Shaping a nanobody against a Porphyromonas pyrophosphokinase

How does a binder grip a surface where acids, bases and aromatic rings lie side by side? Charged groups need partners once they are taken out of water, while rings and prolines favor a close nonpolar cover. That was the problem posed by this loop-rich site on 2-amino-4-hydroxy-6-hydroxymethyldihydropteridine pyrophosphokinase from Porphyromonas, an enzyme of folate synthesis.

The target sequence was: MNTHHHIVISIGSNYAAETNIPAAMRLLRDSYPTIRFSKPIENAPIDFPYPSGLFTNLTAHFYSSENREEVGRKLKGIELQLGRTYTKPFDGRVAIDLDLIVWNNTILKNVDYSRPYIQSGLQELRINIQTQLNMTKESRSETFFHNKPNNWNCAQAVQKGFQDLTGMTDEAIEEEYRSKGGGRAEGGLCGALYSANRILESKGLQPVSQEFQAHAGGITCRELKGELKFPCNNCVRLAEELVEQRLSESQTID

The starting nanobody was: QVQLVESGGGLVQAGGSLRLSCAASGYSISTYDMGWFRQAPGKEREGVAAMSKDDGSTLYADSVKGRFTISRDKGKNTVYLQMDSLKPEDTATYYCAAADKWKPSSSDYHWGQGTQVTVSS

Predicted starting complex, target first:
Amino acid sequence: MNTHHHIVISIGSNYAAETNIPAAMRLLRDSYPTIRFSKPIENAPIDFPYPSGLFTNLTAHFYSSENREEVGRKLKGIELQLGRTYTKPFDGRVAIDLDLIVWNNTILKNVDYSRPYIQSGLQELRINIQTQLNMTKESRSETFFHNKPNNWNCAQAVQKGFQDLTGMTDEAIEEEYRSKGGGRAEGGLCGALYSANRILESKGLQPVSQEFQAHAGGITCRELKGELKFPCNNCVRLAEELVEQRLSESQTID
Amino acid sequence: QVQLVESGGGLVQAGGSLRLSCAASGYSISTYDMGWFRQAPGKEREGVAAMSKDDGSTLYADSVKGRFTISRDKGKNTVYLQMDSLKPEDTATYYCAAADKWKPSSSDYHWGQGTQVTVSS
């Protein structure tokens, strides 16, 4: 009830931006009356294979009671209305690009979030995004950790928690991941982190070792258990949260 | 899960040739636009060549046009970059990327690990 989400988006154009940016802003205001925009800035294309002039980019934020899928559909609808097509062949013209970047305190697109024009826009709009993993919620993966009947280790518990996503059988989890607990994964890696990275790899997504290190202070069992006394059940919970975060990030593509 | 692995980089003298390969797994390269990018030390990553998933049409940066050729082998699920008449300015790490759509942000692309190309005078 009264679920008002705080949403941060990016807005970009490399084609007729003096027309398309104002048109996008008008349509966004019509849909989201609370929306506020940073000042547009120009920057060189980044990771764009077509010949292109400068992009005009800005950040915006607004509030909505809609869920993430509903907001995403509206943003895509505005892109289509302004002539952004997915028909082929693509000629390098981006009339308008609208991306979900932050949903409440969750960064959906980490690379985009770190870009200078996003950070500059957030500062201009006085937005302080405090990203914090929810380590107090029930963890599906942790419910399998050292519980009957299987007494699964940390690597197996994470795999079991995502079994519906990966389709991995209990037999495969037993066979392939029994040996990955207790610092026995390659390089002494935390078994929970090892499984998280393998699940993400199976979905074509980037590993979370850097994020894990940032939150836990290490990535190997020696560091975590031996030096930092970071509990293994918290490794399982952290790994699960990071996988969920990375998966949520990928679902905002388009 | 799309995985891209580049190979074929190395050291070559100016005027020489190299052929880079990008082997894809997890999905068919026919379902993505494929591109080659490069990044020299201290510079932004830049687009070099791209190929459309639909009709195989190609696009090149002006700096490499006429010297580089992107191609693909659907049977091997591999994209190539033939680099001829290499110049010291071509020295960079070369990356393969797969995209459903090209956009101002690369968060949604699938990237390879990169392969180093060094062109000596």
């Amino acid at each position: 009830m009264n679920t008002h989400h705080h949403i941060v988006i990016s807005i970009g154009s490399n084609y007729a931006a003096e027309t398309n940016i104002p048109a996008a802003m008008r349509l966004l205001r019509d849909s989201y009356p609370t929306i506020r925009f940073s000042k547009p800035i120009e920057n060189a294309p980044i990771d764009f294979p077509y010949p292109s002039g400068l992009f005009t980019n800005l950040t915006a934020h607004f509030y909505s009671s809609e869920n993430r899928e509903e907001v995403g559909r509206k943003l895509k609808g505005i892109e289509l209305q302004l002539g952004r097509t997915y028909t082929k062949p693509f000629d390098g013209r981006v009339a308008i690009d609208l991306d979900l970047i932050v949903w409440n305190n969750t960064i959906l697109k980490n690379v985009d979030y770190s870009r200078p024009y996003i950070q500059s826009g957030l500062q201009e709009l006085r937005i302080n995004i405090q990203t914090q993993l929810n380590m107090t919620k029930e963890s599906r993966s942790e419910t399998f950790f050292h519980n009957k009947p299987n007494n699964w280790n940390c690597a197996q518990a994470v795999q079991k928690g995502f079994q519906d996503l990966t389709g991995m059988t209990d037999e495969a989890i037993e066979e392939e991941y029994r040996s990955k607990g207790g610092g026995r994964a390659e390089g002494g890696l935390c078994g929970a982190l090892y499984s998280a990275n393998r699940i993400l790899e199976s979905k074509g997504l980037q590993p979370v070792s850097q994020e894990f290190q940032a939150h836990a202070g290490g990535i190997t069992c020696r560091e975590l258990k031996g030096e930092l006394k970071f509990p293994c059940n918290n490794c399982v919970r952290l790994a699960e949260e990071l996988v969920e975060q990375r998966l949520s990030e990928s679902q905002t593509i388009d | 899960q799309v995985q891209l692995v580049e190979s074929g980089g190395g050291l070559v003298q100016a005027g020489g040739s190299l052929r880079l390969s990008c082997a894809a797994s997890g999905y068919s390269i026919s379902t993505y636009d494929m591109g080659w990018f490069r990044q020299a030390p201290g510079k932004e990553r830049e687009g070099v060549a791209a190929m459309s998933k639909d009709d195989g049409s190609t696009l090149y940066a002006d700096s490499v046009k006429g010297r580089f050729t992107i191609s693909r082998d659907k049977g091997k699920n591999t994209v190539y970059l033939q680099m001829d008449s290499l110049k010291p300015e071509d020295t960079a790490t070369y990356y393969c990327a797969a995209a459903d759509k090209w956009k101002p942000s690369s968060s949604d692309y699938h990237w390879g690990q990169g392969t180093q190309v060094t062109v000596s005078s």

All the structures and outcomes here were computed, and none was measured. Numbering runs sequentially along each chain, without an antibody scheme. Every change was made in the nanobody, and each mutant was compared with the reference, the best design up to that point.

1. We began with S106A in CDR3, where the serine only grazed the target's Asp47, Asp112 and Arg115. The change was predicted to diminish binding. No reliable pose emerged, so the hydroxyl may have mattered more than those faint contacts suggested.

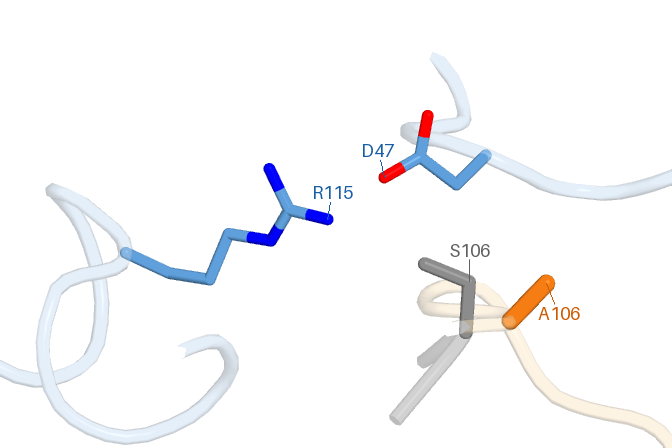
S106A beside target Asp47 and Arg115, with the old side chain gray, the new one orange and target residues blue. Only one of the repeated predictions is pictured each time, with dashes for its possible hydrogen bonds; the text follows the consensus of the predictions, so the two can differ.

2. Next, K101F, W102M and D108W came together in CDR3. Lys101 had hydrogen-bonded to target Tyr86, close to the like charge of Arg84. Trp102 had rested against the target's Phe48, Pro49, Tyr50 and Phe90, its backbone bonded to Arg84, and Asp108 had formed a salt bridge with target Lys109. The trio was predicted to impair binding, and the complex could not be placed with confidence. Losing a broad ring or a charge pair could have been costly, but no single change could be blamed.

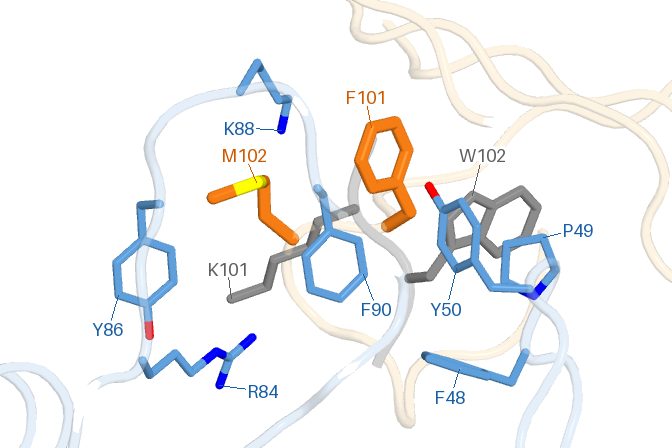
K101F and W102M with target Phe48, Pro49, Tyr50, Arg84, Tyr86, Lys88 and Phe90.

3. D100K reversed the charge of a CDR3 residue that had no lasting contact with the target. It was predicted to improve binding and became the reference. The lysine found no steady partner either, but the pose shifted. Binder Lys103 gained a salt bridge to target Asp97, the backbone of binder Pro104 bonded to target Arg115, and binder Phe37 left target Phe48. The benefit was presumably indirect, through loop shape or overall charge.

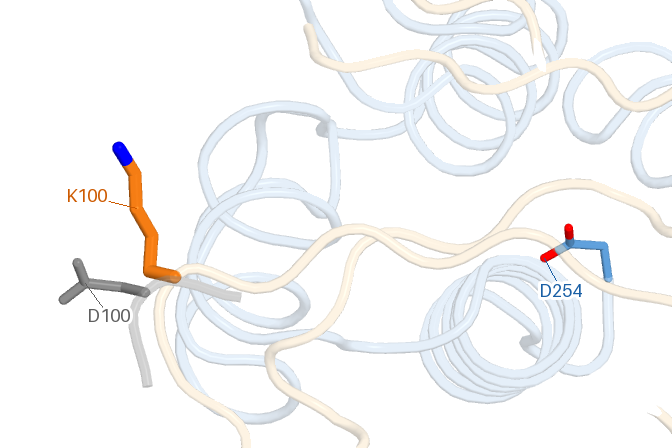
D100K with target Asp254.

4. K101F was then tried alone, replacing the lysine that bonded to target Tyr86 near Arg84. Predicted binding was essentially unchanged, and the reference stood. The phenylalanine lay against Tyr86, and binder Ser107 picked up a hydrogen bond to the backbone of target Asp112. Relief from charge repulsion may have roughly offset the lysine's lost hydrogen bond.

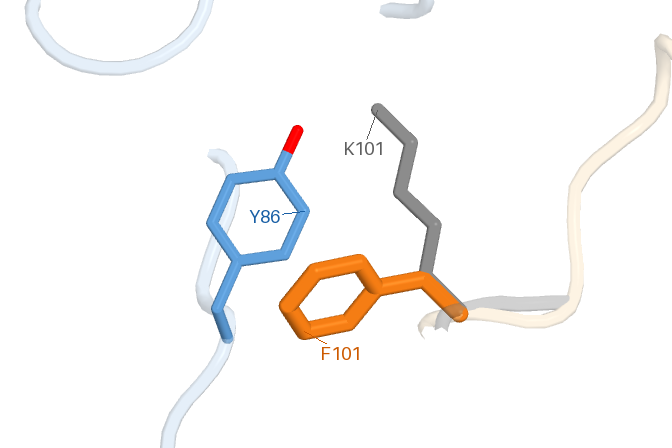
K101F with target Tyr86, the old binder overlaid on the new pose.

5. This mutant combined A50R in CDR2 with K101F and P104Y in CDR3. Ala50 had touched target Pro49, Lys101 had engaged Tyr86, and Pro104 had sat against Phe55 and Asp97 with its backbone bonded to Arg115. Together they were predicted to boost binding greatly, and all three were carried forward. In a shifted pose, Arg50 covered target Pro49 and Tyr50, while Phe101 met Tyr86. Tyr104 nestled among the target's Pro45, Ile46, Phe48, Phe55 and Tyr117, hydrogen-bonding to Asn43 and the Ile46 backbone. The framework joined in too, with Glu44 against target Ile46 and Pro116, and Arg45 pairing backbones with target Asp47. A tyrosine filling a nonpolar pocket with a polar rim is an appealing explanation, but its share was not isolated.

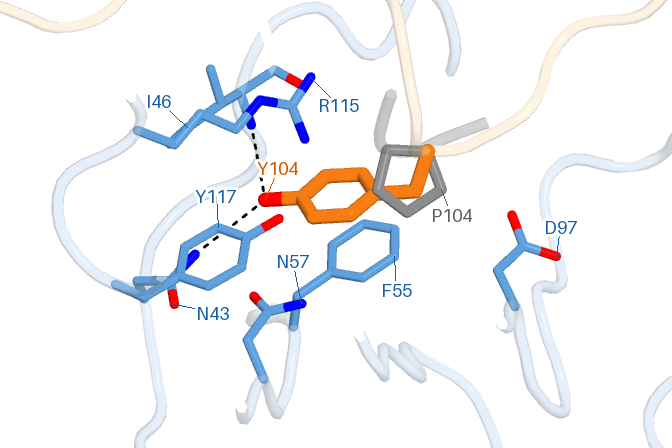
P104Y among target Asn43, Ile46, Phe55, Asn57, Asp97, Arg115 and Tyr117.

6. F101L exchanged the ring lying against target Tyr86 for a branched aliphatic side chain. The prediction was for diminished binding. Leucine still touched Tyr86, but binder Lys103 lost its contacts with target Glu79 and Tyr86 and came near the like charge of Lys109. Perhaps Tyr86 was better served by a ring or, as earlier, a long hydrogen-bonding lysine.

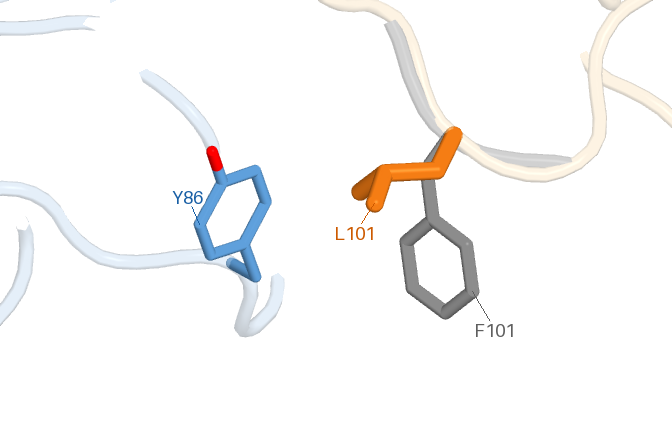
F101L with target Tyr86, the old binder overlaid on the new pose.

7. S105Q lengthened a CDR3 serine that touched target Asp99 and hydrogen-bonded to Asp112. This was predicted to impair binding severely. The glutamine hardly reached Asp112, the pose moved, and the new framework contacts of Glu44 and Arg45 were lost. There was probably room here only for a short polar group.

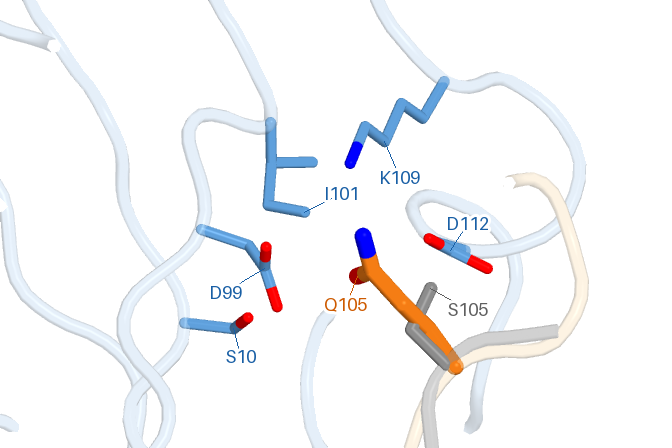
S105Q with target Ser10, Asp99, Ile101, Lys109 and Asp112, the old binder overlaid on the new pose.

8. S106V returned to a serine that by now hydrogen-bonded to target Asp47 and Arg115, and through its backbone to Asp112. Valine was predicted to diminish binding sharply, and no dependable pose was found. Like alanine, it could not supply side-chain hydrogen bonds, and its branching may have added crowding.

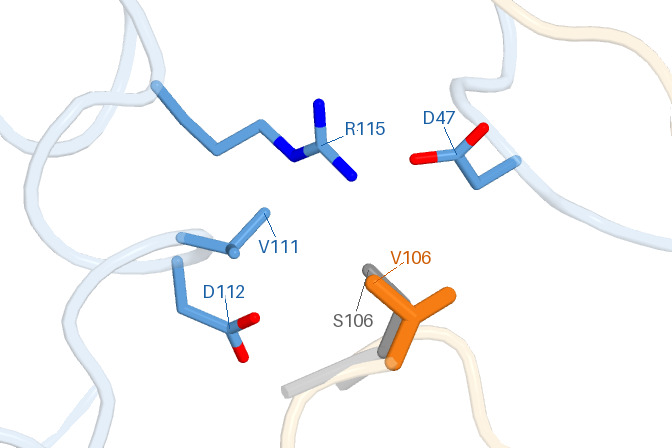
S106V with target Asp47, Val111, Asp112 and Arg115.

9. K103Y replaced a CDR3 lysine that formed salt bridges with target Glu79 and Asp99 and hydrogen-bonded to Tyr86. Binding was predicted to be heavily impaired. The tyrosine kept only a contact with Tyr86. Binder Trp102 also lost target Arg84 and Phe90, and binder Tyr104 lost its bond to Asn43. A neutral, bulky ring probably suited this acidic corner poorly and unsettled its neighbors.

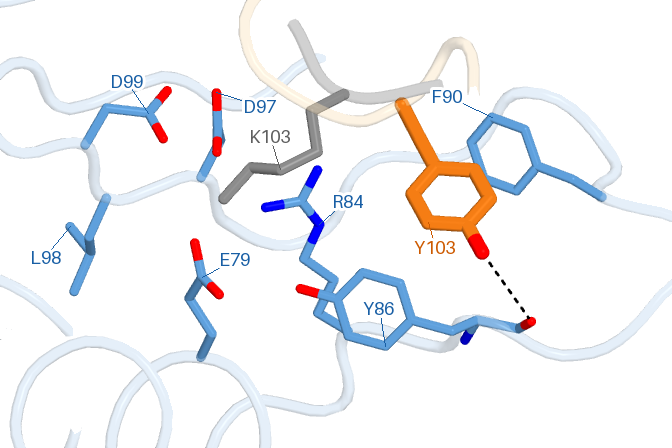
K103Y with target Glu79, Arg84, Tyr86, Phe90, Asp97, Leu98 and Asp99.

10. R50H altered the CDR2 arginine that covered target Pro49 and Tyr50. It was predicted to diminish binding greatly. Yet histidine touched the same residues, so the contacts did not explain the loss. Arginine's reach or positive charge may have mattered.

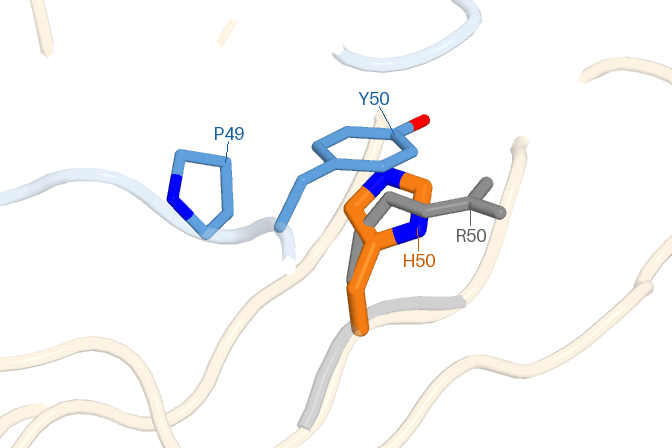
R50H with target Pro49 and Tyr50, the old binder overlaid on the new pose.

11. S106D put a carboxylate in place of the hydroxyl linking target Asp47 and Arg115. This mutant was predicted to impair binding badly and gave no trustworthy pose. Aspartate might have paired with Arg115, but it would also have faced Asp47 and Asp112. Taken with alanine and valine, this suggested a need for a small, neutral group that both donates and accepts hydrogen bonds.

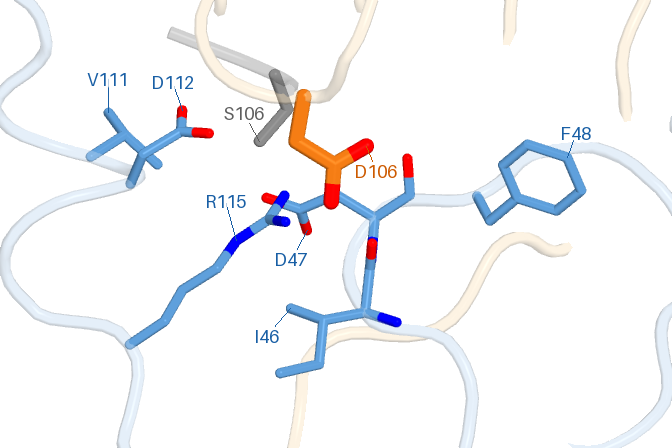
S106D with target Ile46, Asp47, Phe48, Val111, Asp112 and Arg115, the mutant overlaid on the earlier pose.

12. W102F shrank the CDR3 residue that lay against target Pro49, Tyr50 and Phe90 and whose backbone bonded to Arg84. The change was predicted to improve binding, making this the new reference. Phenylalanine kept Pro49 and Tyr50, and its backbone now bonded to Tyr50. Binder Tyr104 gained a hydrogen bond to target Asn57, although binder Lys103 let go of Glu79 and Tyr86. The smaller ring may have let the loop settle while preserving an aromatic cover.

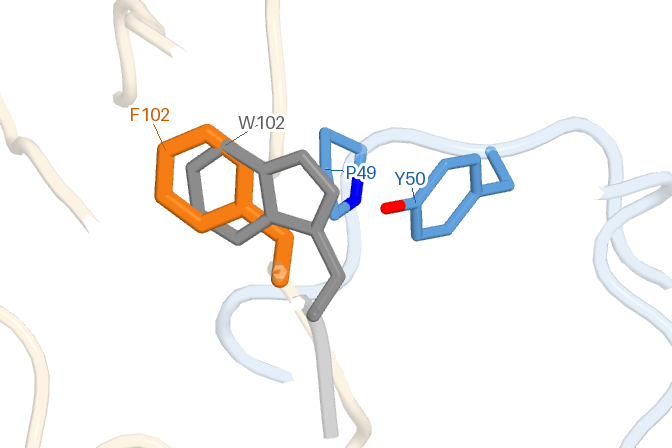
W102F with target Pro49 and Tyr50, the old binder overlaid on the new pose.

13. T31S removed a methyl group from a CDR1 residue with no persistent target contact. It was predicted to leave binding about the same and was not kept. Serine also stayed clear of the target, which likely explained the indifference.

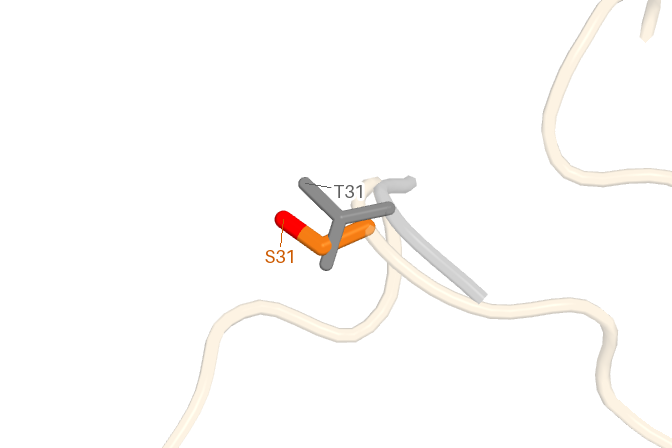
T31S, with no target residue near enough to draw.

14. Y32M, L59R and F102Q spanned all three CDRs. Tyr32 had no steady partner, Leu59 touched target Tyr50 and Pro51, and Phe102 covered Pro49 and Tyr50. The combination was predicted to diminish binding drastically, with no credible pose. Polar side chains may have suited this proline and tyrosine patch poorly, though the three changes could not be separated.

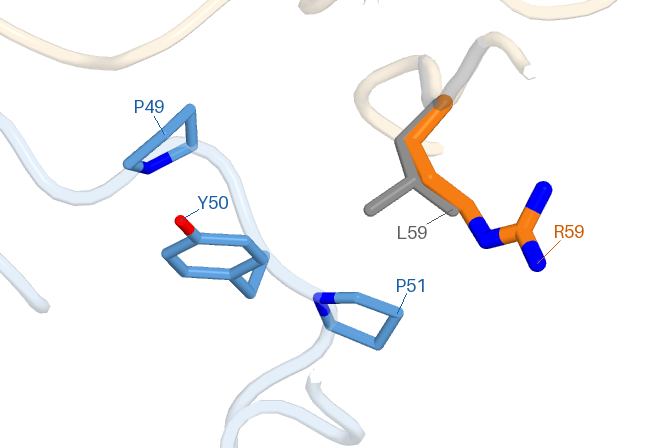
L59R with target Pro49, Tyr50 and Pro51, the mutant overlaid on the earlier pose.

The best design overall was mutant 12, carrying A50R, D100K, K101F, W102F and P104Y. Its interface was modelled with confidence, and it was predicted to bind far better than the starting nanobody.

Its sequence was: QVQLVESGGGLVQAGGSLRLSCAASGYSISTYDMGWFRQAPGKEREGVARMSKDDGSTLYADSVKGRFTISRDKGKNTVYLQMDSLKPEDTATYYCAAAKFFKYSSSDYHWGQGTQVTVSS

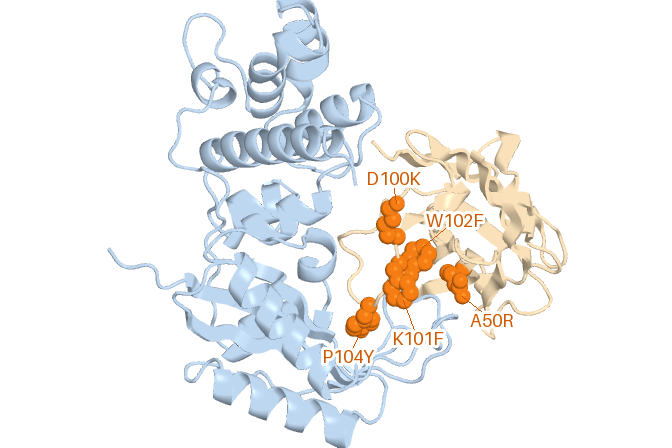
The final complex, with the target pale blue, the binder pale orange and the changed side chains as orange spheres.

So what did this target want? The predictions favored covering its Pro49, Tyr50 and Pro51 with the binder's long Arg50, nonpolar Leu59 and modestly sized aromatic Phe102. They favored a ring over leucine at binder position 101, against target Tyr86 and Phe90. The best model placed binder Tyr104 against target Phe48 and Phe55, with hydrogen bonds to Asn43 and Asn57. Framework Phe37, Arg45 and Trp111 surrounded target Asp47, and binder Asp108 paired with target Lys109.

Around target Asp47, Asp112 and Arg115, the predictions favored small hydroxyl side chains, above all binder Ser105 and Ser106. They also favored lysine at binder positions 100 and 103, though neither held a steady contact in the final model. The choices to avoid, by these predictions, were a longer side chain at 105, a nonpolar or acidic one at 106, tyrosine at 103 and histidine at 50.